# Mutating a nanobody against a NUDIX domain protein

The target is a NUDIX domain-containing protein from Gammaproteobacteria.

Target sequence: MSELSPPIRNAARALIVRNQSVLALRKTEGRYALPGGGQAPGENLHQALQRECREEIGCQVSIDTLLTVADYLKPRNSKPGYHRHVVEFLFLCRVDDDYQAHNGPKPDKRQLDVEWLCLDKVSEVDLSPGFLKAVLPHYRRYQHQEATYLGQFDDTEGAT

Starting nanobody, numbered sequentially rather than by an antibody scheme: QVQLVESGGGLVQAGGSLRLSCAASGFLLIVMVSAWFRRAPGKEREFVAAITALKGKTFYTDSVKGRFTISRDHAKNTVSLQMNSLRPEDTAVYYCAAKPASYRGSTEYQYWGQGTRVTVSA

Folding the sequences together gives this model.
């Protein structure tokens, strides 16, 4: 059983879809993530999401709706065997029609570039959090209702 | 809005087979823990089978092991219970249930269907 590191963090993530592809950060070692990140003290989640998007993808986004909330137990790179508890807030977002994928002015240290990842291929890449591989291809099931709490996940299997 | 709708119940003779299906709307079953429960006349509702989120580990009550199989179809967003070698003791209303996955501890099932009746005649 892995150890959990305090504190619990909140993270806001942007789901941006165009031509059946999602805008993603390509990171070192074949890893992918959605634009977004941790909420800073004093921010609401929209402020955190906009700050992270400006830094990582170089633009402000239009935030349409909150799709899902989940508890994610994220492995810590710096402390093997430990996990960080992140509450993940997934927002459906849009970028301007003329937006071209590019690194923002303050990309994450491990971020290599920003690219459009085909939704058909999300299950074939190392996308973090892992549960998004099951959710993203079917995101439309969540967009016309109240936000859905999905439960708690690590990158293995759900609890019994 | 989340809904679970069971189908496939009916009358079957002992030794026969029946397949129950549960369709979900409002969210994806692959990210939920899904289960079947049953209530026989005059008895408490009891656990039958469950399948975990994502990787789909399965669990069964002892009386149905080897006879019943729970499975999930992500494309159809359904969970099914294949019931073989049915016995009169399997006669019950069968309920589909789902809950959010949890890392620690047991949690109650949050979503329930209305049930489908299975009658096994001698």
């Amino acid at each position: 059983m892995s150890e959990l590191s305090p504190p619990i963090r909140n993270a806001a993530r942007a789901l941006i879809v165009r031509n059946q592809s999602v805008l993603a950060l390509r990171k070192t070692e074949g890893r992918y993530a959605l634009p977004g990140g941790g909420q800073a003290p004093g921010e609401n989640l929209h402020q955190a999401l906009q700050r992270e998007c400006r830094e990582e993808i170089g633009c402000q986004v239009s935030i349409d709706t909150l799709l899902t909330v989940a508890d994610y137990l994220k492995p810590r790179n710096s402390k093997p065997g430990y996990h960080r508890h992140v509450v993940e807030f997934l927002f459906l977002c849009r970028v301007d029609d003329d937006y071209q994928a590019h690194n923002g002015p303050k990309p994450d240290k491990r971020q290599l570039d920003v690219e459009w990842l085909c939704l058909d291929k999300v299950s074939e890449v190392d996308l973090s959090p892992g549960f998004l591989k099951a959710v993203l291809p079917h995101y439309r099931r969540y967009q016309h209702q109240e936000a859905t709490y999905l439960g708690q996940f690590d990158d293995t299997e759900g609890a019994t | 809005q989340v809904q679970l709708v069971e189908s496939g119940g009916g009358l079957v003779q002992a030794g026969g087979s029946l397949r129950l299906s549960c369709a979900a709307s409002g969210f994806l079953l692959i990210v939920m823990v899904s289960a079947w429960f049953r209530r026989a006349p005059g008895k408490e509702r009891e656990f039958v089978a469950a399948i975990t989120a994502l990787k789909g580990k399965t669990f069964y009550t002892d009386s149905v092991k080897g006879r019943f199989t729970i499975s999930r179809d992500h494309a159809k967003n359904t969970v099914s219970l294949q019931m073989n070698s049915l016995r009169p003791e399997d006669t019950a209303v069968y309920y589909c249930a789902a809950k959010p996955a949890s890392y620690r501890g047991s949690t109650e099932y949050q979503y329930w269907g209305q049930g489908t009746r299975v009658t096994v005649s001698a």

Every structure and every effect on binding described here is predicted by computer, not measured.

## Trial 1: K99Y

Replacing Lys99 in the binder's CDR3 with tyrosine scores far below the starting design, which remains the baseline (the best design so far). Lys99 only grazes target Thr160, yet with tyrosine the binder cannot be placed reliably. So faint a contact does not explain the loss. Perhaps the loop needs a flexible, positively charged side chain here to hold its shape.

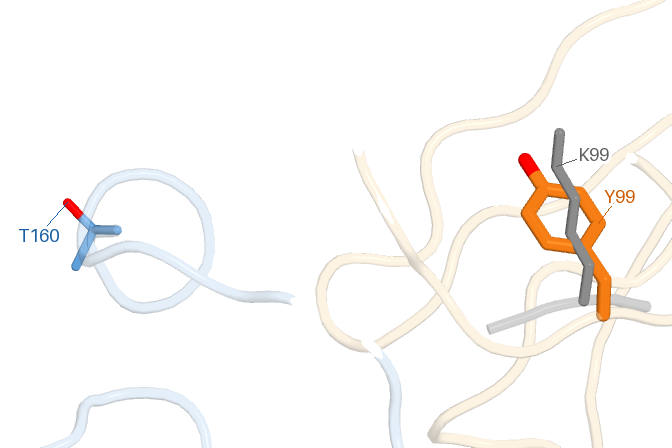
K99Y near target Thr160, with the old side chain in gray, the new one in orange and target residues in blue. Dashes in these pictures mark polar contacts in a single prediction; only those that persist from model to model count as bonds in the text.

## Trial 2: R104F

R104F, also in CDR3, comes out level with the baseline and is not kept. Binder Arg104 rests against target Leu4. Phenylalanine keeps that contact and reaches target Gln152, while binder Tyr103 gains a hydrogen bond to target Asp154. Extra contacts do not necessarily improve a prediction.

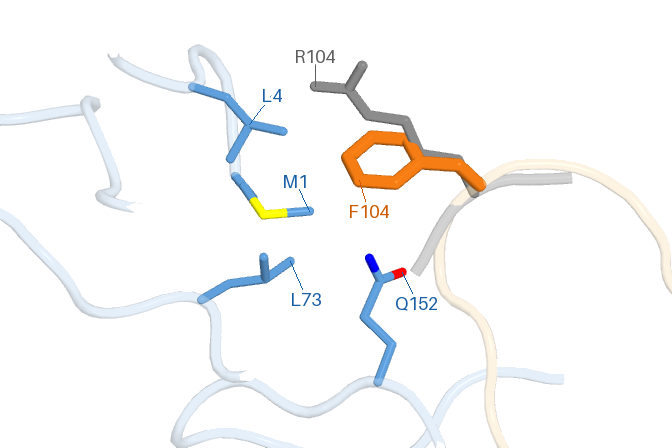
R104F with target Met1, Leu4, Leu73 and Gln152.

## Trial 3: V31F

The CDR1 mutation V31F is expected to hurt, so valine stays. Binder Val31 lies against target Phe153, whereas the mutant has no dependable placement. Both side chains are hydrophobic, which suggests that the trouble is the ring's size or shape.

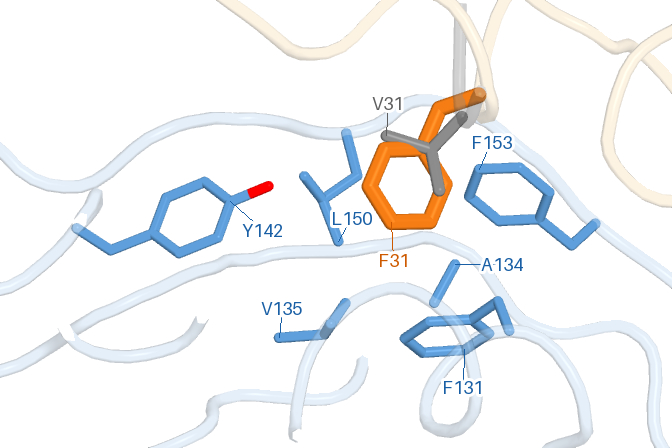
V31F among target Phe131, Ala134, Val135, Tyr142, Leu150 and Phe153.

## Trial 4: F27W

With F27W in CDR1, the prediction is essentially unchanged, and Phe27 stays. The phenylalanine only brushes target Tyr142 and Thr148, while the larger tryptophan presses against both, as well as Thr68 and Leu150. The backbone of binder Ala75 also gains a hydrogen bond to target Arg141.

However, binder Gly26 and Leu28 lose their backbone hydrogen bonds to target Gln145 and Tyr142, respectively, and binder Val31 leaves target Phe153. The gains and losses plausibly cancel.

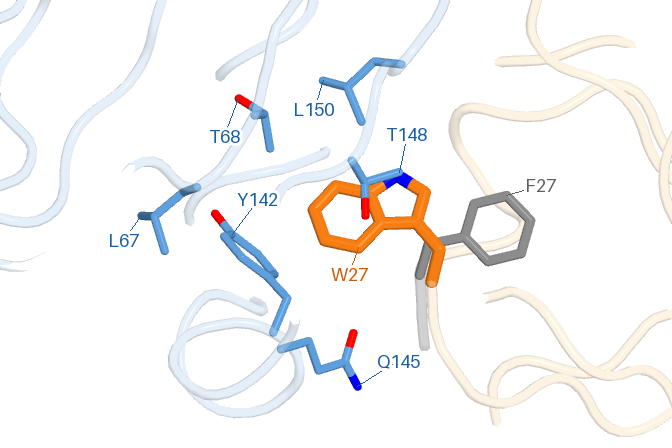
F27W with target Thr68, Tyr142, Gln145, Thr148 and Leu150.

## Trial 5: F27L and V31A

Together, the CDR1 mutations F27L and V31A come out behind in the prediction, and neither is kept. In the baseline, binder Phe27 lightly touches target Tyr142 and Thr148, and binder Val31 meets target Phe153. With both side chains smaller, the binder's position becomes uncertain. Lost hydrophobic surface may be the cause, but the effect cannot be assigned to either mutation.

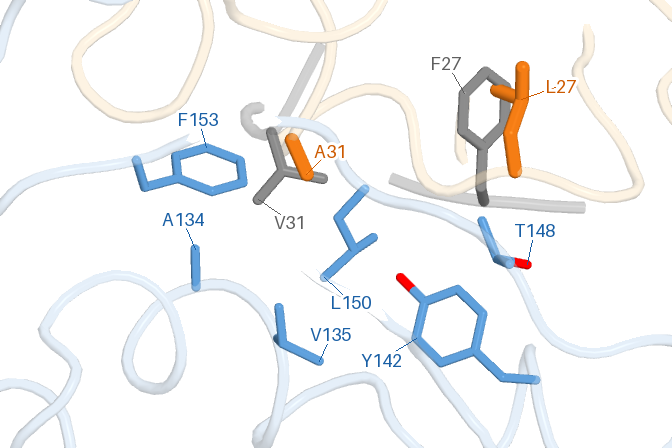
F27L and V31A with target Val135, Tyr142, Thr148, Leu150 and Phe153.

## Trial 6: S102A

S102A in CDR3 scores about even with the baseline and is set aside. Binder Ser102 forms a backbone-to-backbone hydrogen bond with target Ala159, and alanine forms one with neighboring Thr160 instead. Such bonds do not use the serine hydroxyl, which may be why it is dispensable.

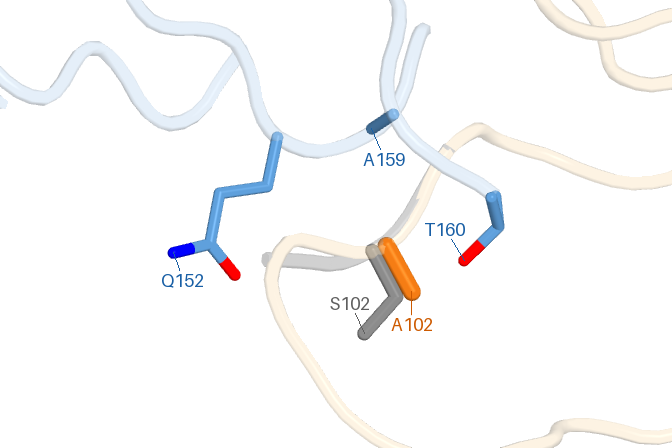
S102A beside target Gln152, Ala159 and Thr160.

## Trial 7: A101I

A101I in CDR3 falls far behind in the prediction and is dropped. Binder Ala101 pairs its backbone with that of target Gln152 and sits against target Phe153. With isoleucine, no reliable complex emerges. Isoleucine branches right next to the main chain, so it may crowd a spot where the two backbones must approach closely.

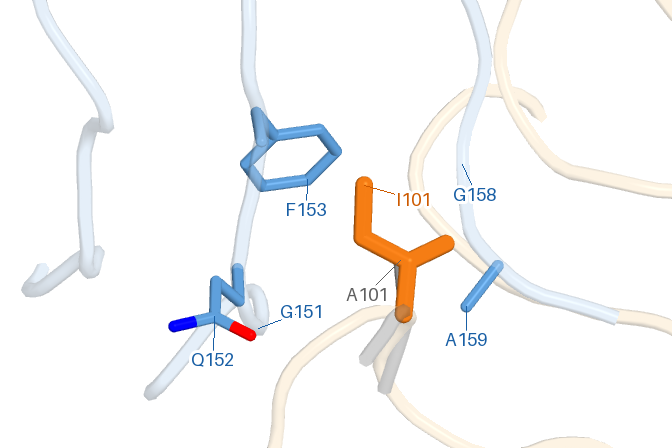
A101I laid onto the baseline pose, with target Gly151, Gln152, Phe153, Gly158 and Ala159.

## Trial 8: A101N

A101N, at the same position, comes out ahead in the prediction and becomes the baseline. Asparagine retains alanine's backbone pairing with target Gln152 and its contact with Phe153. It adds backbone pairing with target Leu150 and a side-chain hydrogen bond to the backbone of Gln152. Unbranched at its first side-chain carbon and tipped with an amide, it seems suited to this exposed main chain.

The whole binder also shifts, so the gain may not be purely local. Binder Val31 reaches target Val135, binder Leu54 meets target Glu157, and binder Lys55 trades packing against Glu157 for backbone pairing with it. Binder Phe59 leaves target Thr160, and binder His74 loses its hydrogen bond to target His138.

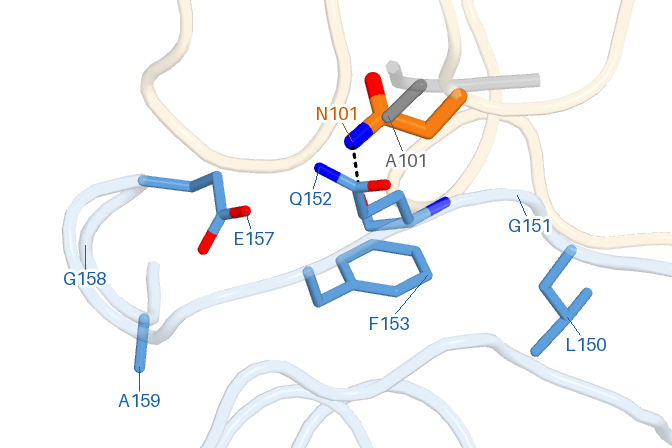
A101N with target Leu150, Gly151, Gln152, Phe153 and Glu157.

## Trial 9: Y103L

The CDR3 mutation Y103L scores far below the baseline and is not adopted. Binder Tyr103 touches target Met1, Leu73 and Gln152 in the starting design, but has no consistent partner in the current baseline. The leucine variant cannot be positioned with confidence. The contacts offer no explanation for so large a drop.

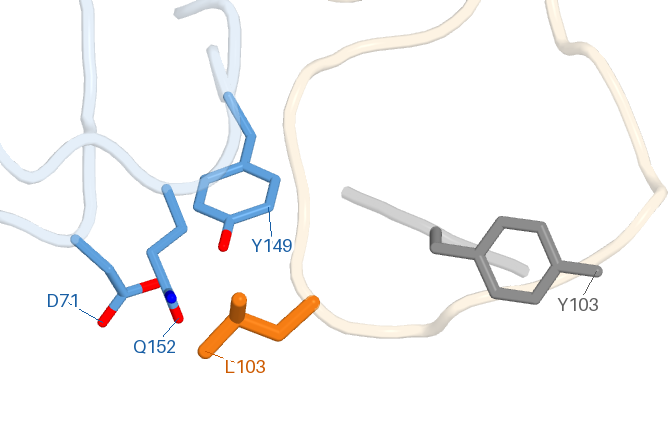
Y103L laid onto the baseline pose, with target Asp71, Tyr149 and Gln152.

## Trial 10: K99R and Y103L

Combining K99R with Y103L in CDR3 is expected to help, and both enter the baseline. Where tyrosine has no stable contact, binder Leu103 settles against target Leu73, Gln152, Phe153 and Asp154. Binder Lys55 returns from backbone pairing with target Glu157 to packing against it.

This design differs from that of trial 9 only by K99R, so arginine makes the difference when Leu103 is present. Yet neither lysine nor arginine at binder position 99 holds a contact with the target. Arginine may act indirectly, supporting a loop shape that presents the leucine. Its effect without Leu103 is unknown.

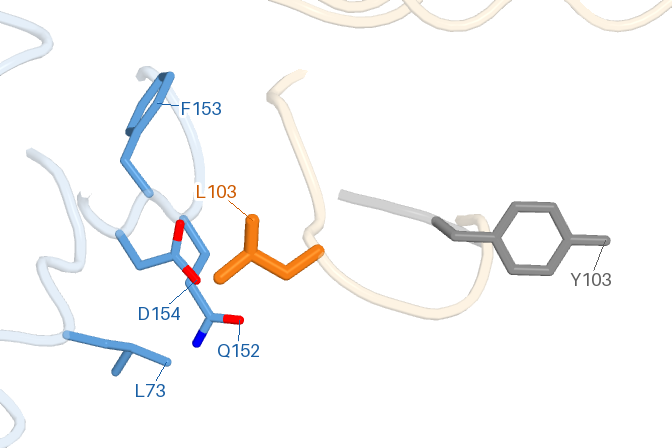
Y103L with target Leu73, Gln152, Phe153 and Asp154, the previous binder laid onto the new pose.

## Trial 11: N101P

N101P in CDR3 is expected to hurt badly, and Asn101 stays. The asparagine pairs with the backbones of target Leu150 and Gln152 and contacts Phe153, while the proline variant finds no trustworthy placement. Proline has no backbone NH to donate and restricts the main chain's angles, so it probably disrupts the pairing. It also lacks the side-chain amide.

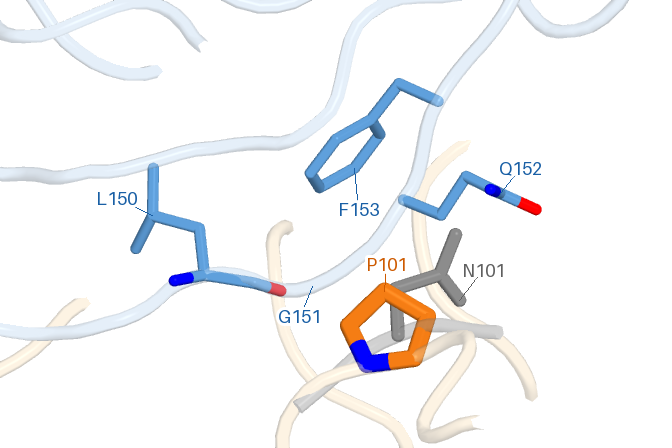
N101P laid onto the baseline pose, with target Leu150, Gly151, Gln152 and Phe153.

## Trial 12: F27V and N101S

F27V in CDR1 together with N101S in CDR3 scores below the baseline, so both are discarded. Binder Phe27 now rests on target Tyr142, whereas valine only skims Tyr142 and Thr148. Binder Ser101 reproduces asparagine's hydrogen bonds and packing. Binder Ile30 also gains contact with target Ala134, and the backbone of binder Leu103 bonds to target Gln152.

The contacts point toward the missing ring at position 27 as the cost, but this trial does not separate the two mutations.

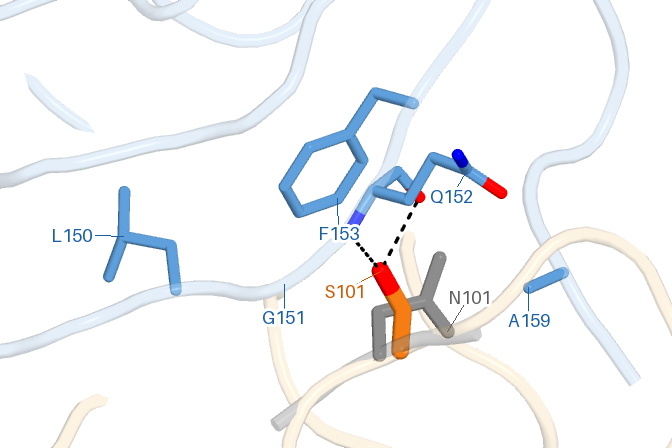
N101S with target Leu150, Gly151, Gln152, Phe153 and Ala159.

## Trial 13: K55L

In CDR2, K55L makes no appreciable difference to the prediction, and lysine is retained. Both side chains lie against target Glu157. A lysine beside a glutamate might suggest an important charge attraction, but neutral leucine does as well, so the charge probably contributes little.

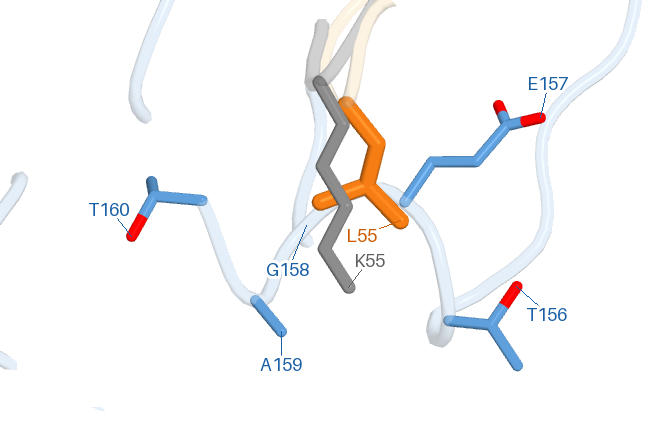
K55L beside target Thr156, Glu157, Gly158, Ala159 and Thr160.

## Trial 14: M32F

M32F in CDR1 scores above the baseline and is carried forward. Binder Met32 scarcely reaches target Leu150, while phenylalanine packs against both Leu150 and Thr148. In the binder's framework, His74 regains its hydrogen bond to target His138. The broad, rigid ring likely covers the leucine and the threonine's methyl group better than flexible methionine does.

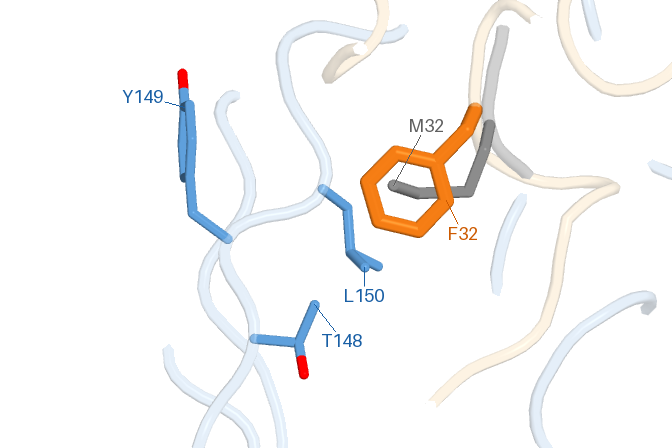
M32F with target Thr148, Tyr149 and Leu150.

## Trial 15: F27E

With F27E in CDR1, the design comes out far behind in the prediction, so the baseline stands. Binder Phe27 by now nestles among target Thr68, Tyr142, Thr148 and Leu150. Glutamate keeps only Tyr142 and Thr148, adding a hydrogen bond to the latter.

Although binder Asn77 gains contact with target Arg141, binder Leu28 loses target Tyr142, and binder Val31 loses target Leu150 and Phe153. A charge in this largely nonpolar patch probably costs more than the hydrogen bond repays, and it appears to loosen the neighboring loop.

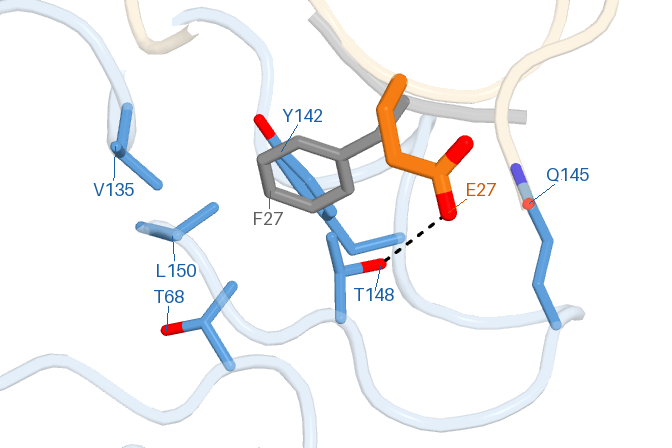
F27E among target Thr68, Tyr142, Gln145, Thr148 and Leu150.

## Trial 16: V31I

V31I in CDR1 scores below the baseline and is not kept. Binder Val31 contacts target Leu150 and Phe153, and isoleucine keeps both while adding Val135. The contacts alone do not account for the decline. Taken with V31F, it suggests a snug site with little room for anything larger than valine.

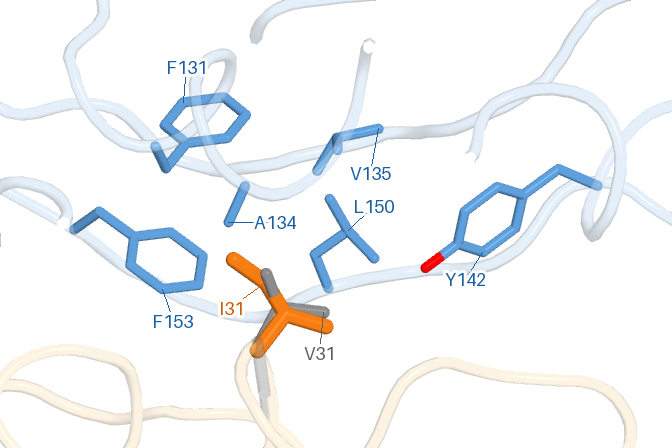
V31I with target Phe131, Val135, Tyr142, Leu150 and Phe153.

## Trial 17: N101A and L103Y

N101A and L103Y, which restore two starting residues of CDR3, put the design far behind in the prediction, and neither is kept. In the baseline, binder Asn101 bonds to target Leu150 and Gln152, while binder Leu103 covers target Leu73 and Gln152 through Asp154. The reverted binder has no well-defined position. Its Arg99 and Phe32 thus seem insufficient by themselves, although each reversion's share of the loss is unknown.

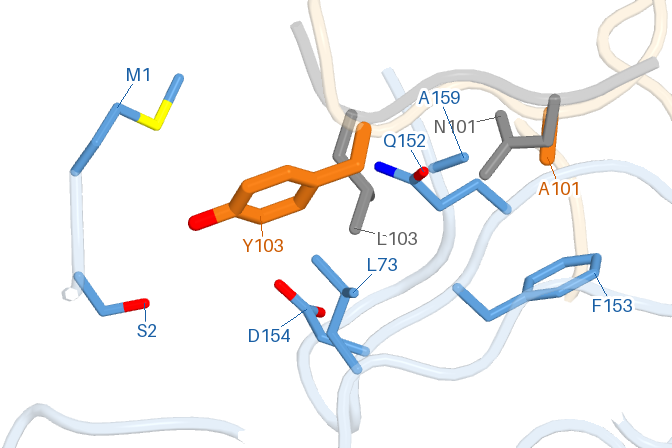
N101A and L103Y with target Met1, Leu73, Gln152, Phe153 and Asp154.

## The final design and what the target wants

The best design is that of trial 14, carrying M32F, K99R, A101N and Y103L. It scores far above the start, and its interface is predicted with confidence.

Final sequence: QVQLVESGGGLVQAGGSLRLSCAASGFLLIVFVSAWFRRAPGKEREFVAAITALKGKTFYTDSVKGRFTISRDHAKNTVSLQMNSLRPEDTAVYYCAARPNSLRGSTEYQYWGQGTRVTVSA

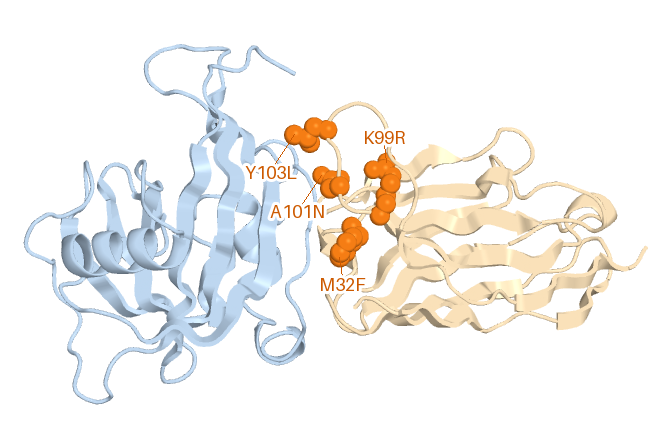
The final complex, with the target in pale blue, the binder in pale orange and the side chains that differ from the start as orange spheres.

The predictions favor a binder that grips the target's loop from Thr148 to Asp154 with both CDR3 and CDR1. In CDR3, they favor a compact polar residue at 101, with asparagine pairing along target Leu150 and Gln152. Binder Leu103 covers target Leu73 and the end of that stretch, but is favored with Arg99 and not with Lys99.

In CDR1, the preference is for hydrophobic side chains of particular sizes: an aromatic ring at 27 against target Thr68, Tyr142, Thr148 and Leu150, valine at 31 against target Leu150 and Phe153, and phenylalanine at 32 against target Thr148 and Leu150. Binder Leu28, Leu54, His74 and Pro100 also support the modelled interface, though no trial varies them. Binder positions 55, 102 and 104 each tolerate the one substitution tried, without benefit.

The predictions argue against tyrosine at binder position 99, isoleucine or proline at 101, a negative charge at 27 and extra bulk at 31. Shrinking residue 27 also looks unfavorable, although that evidence comes only from double mutations.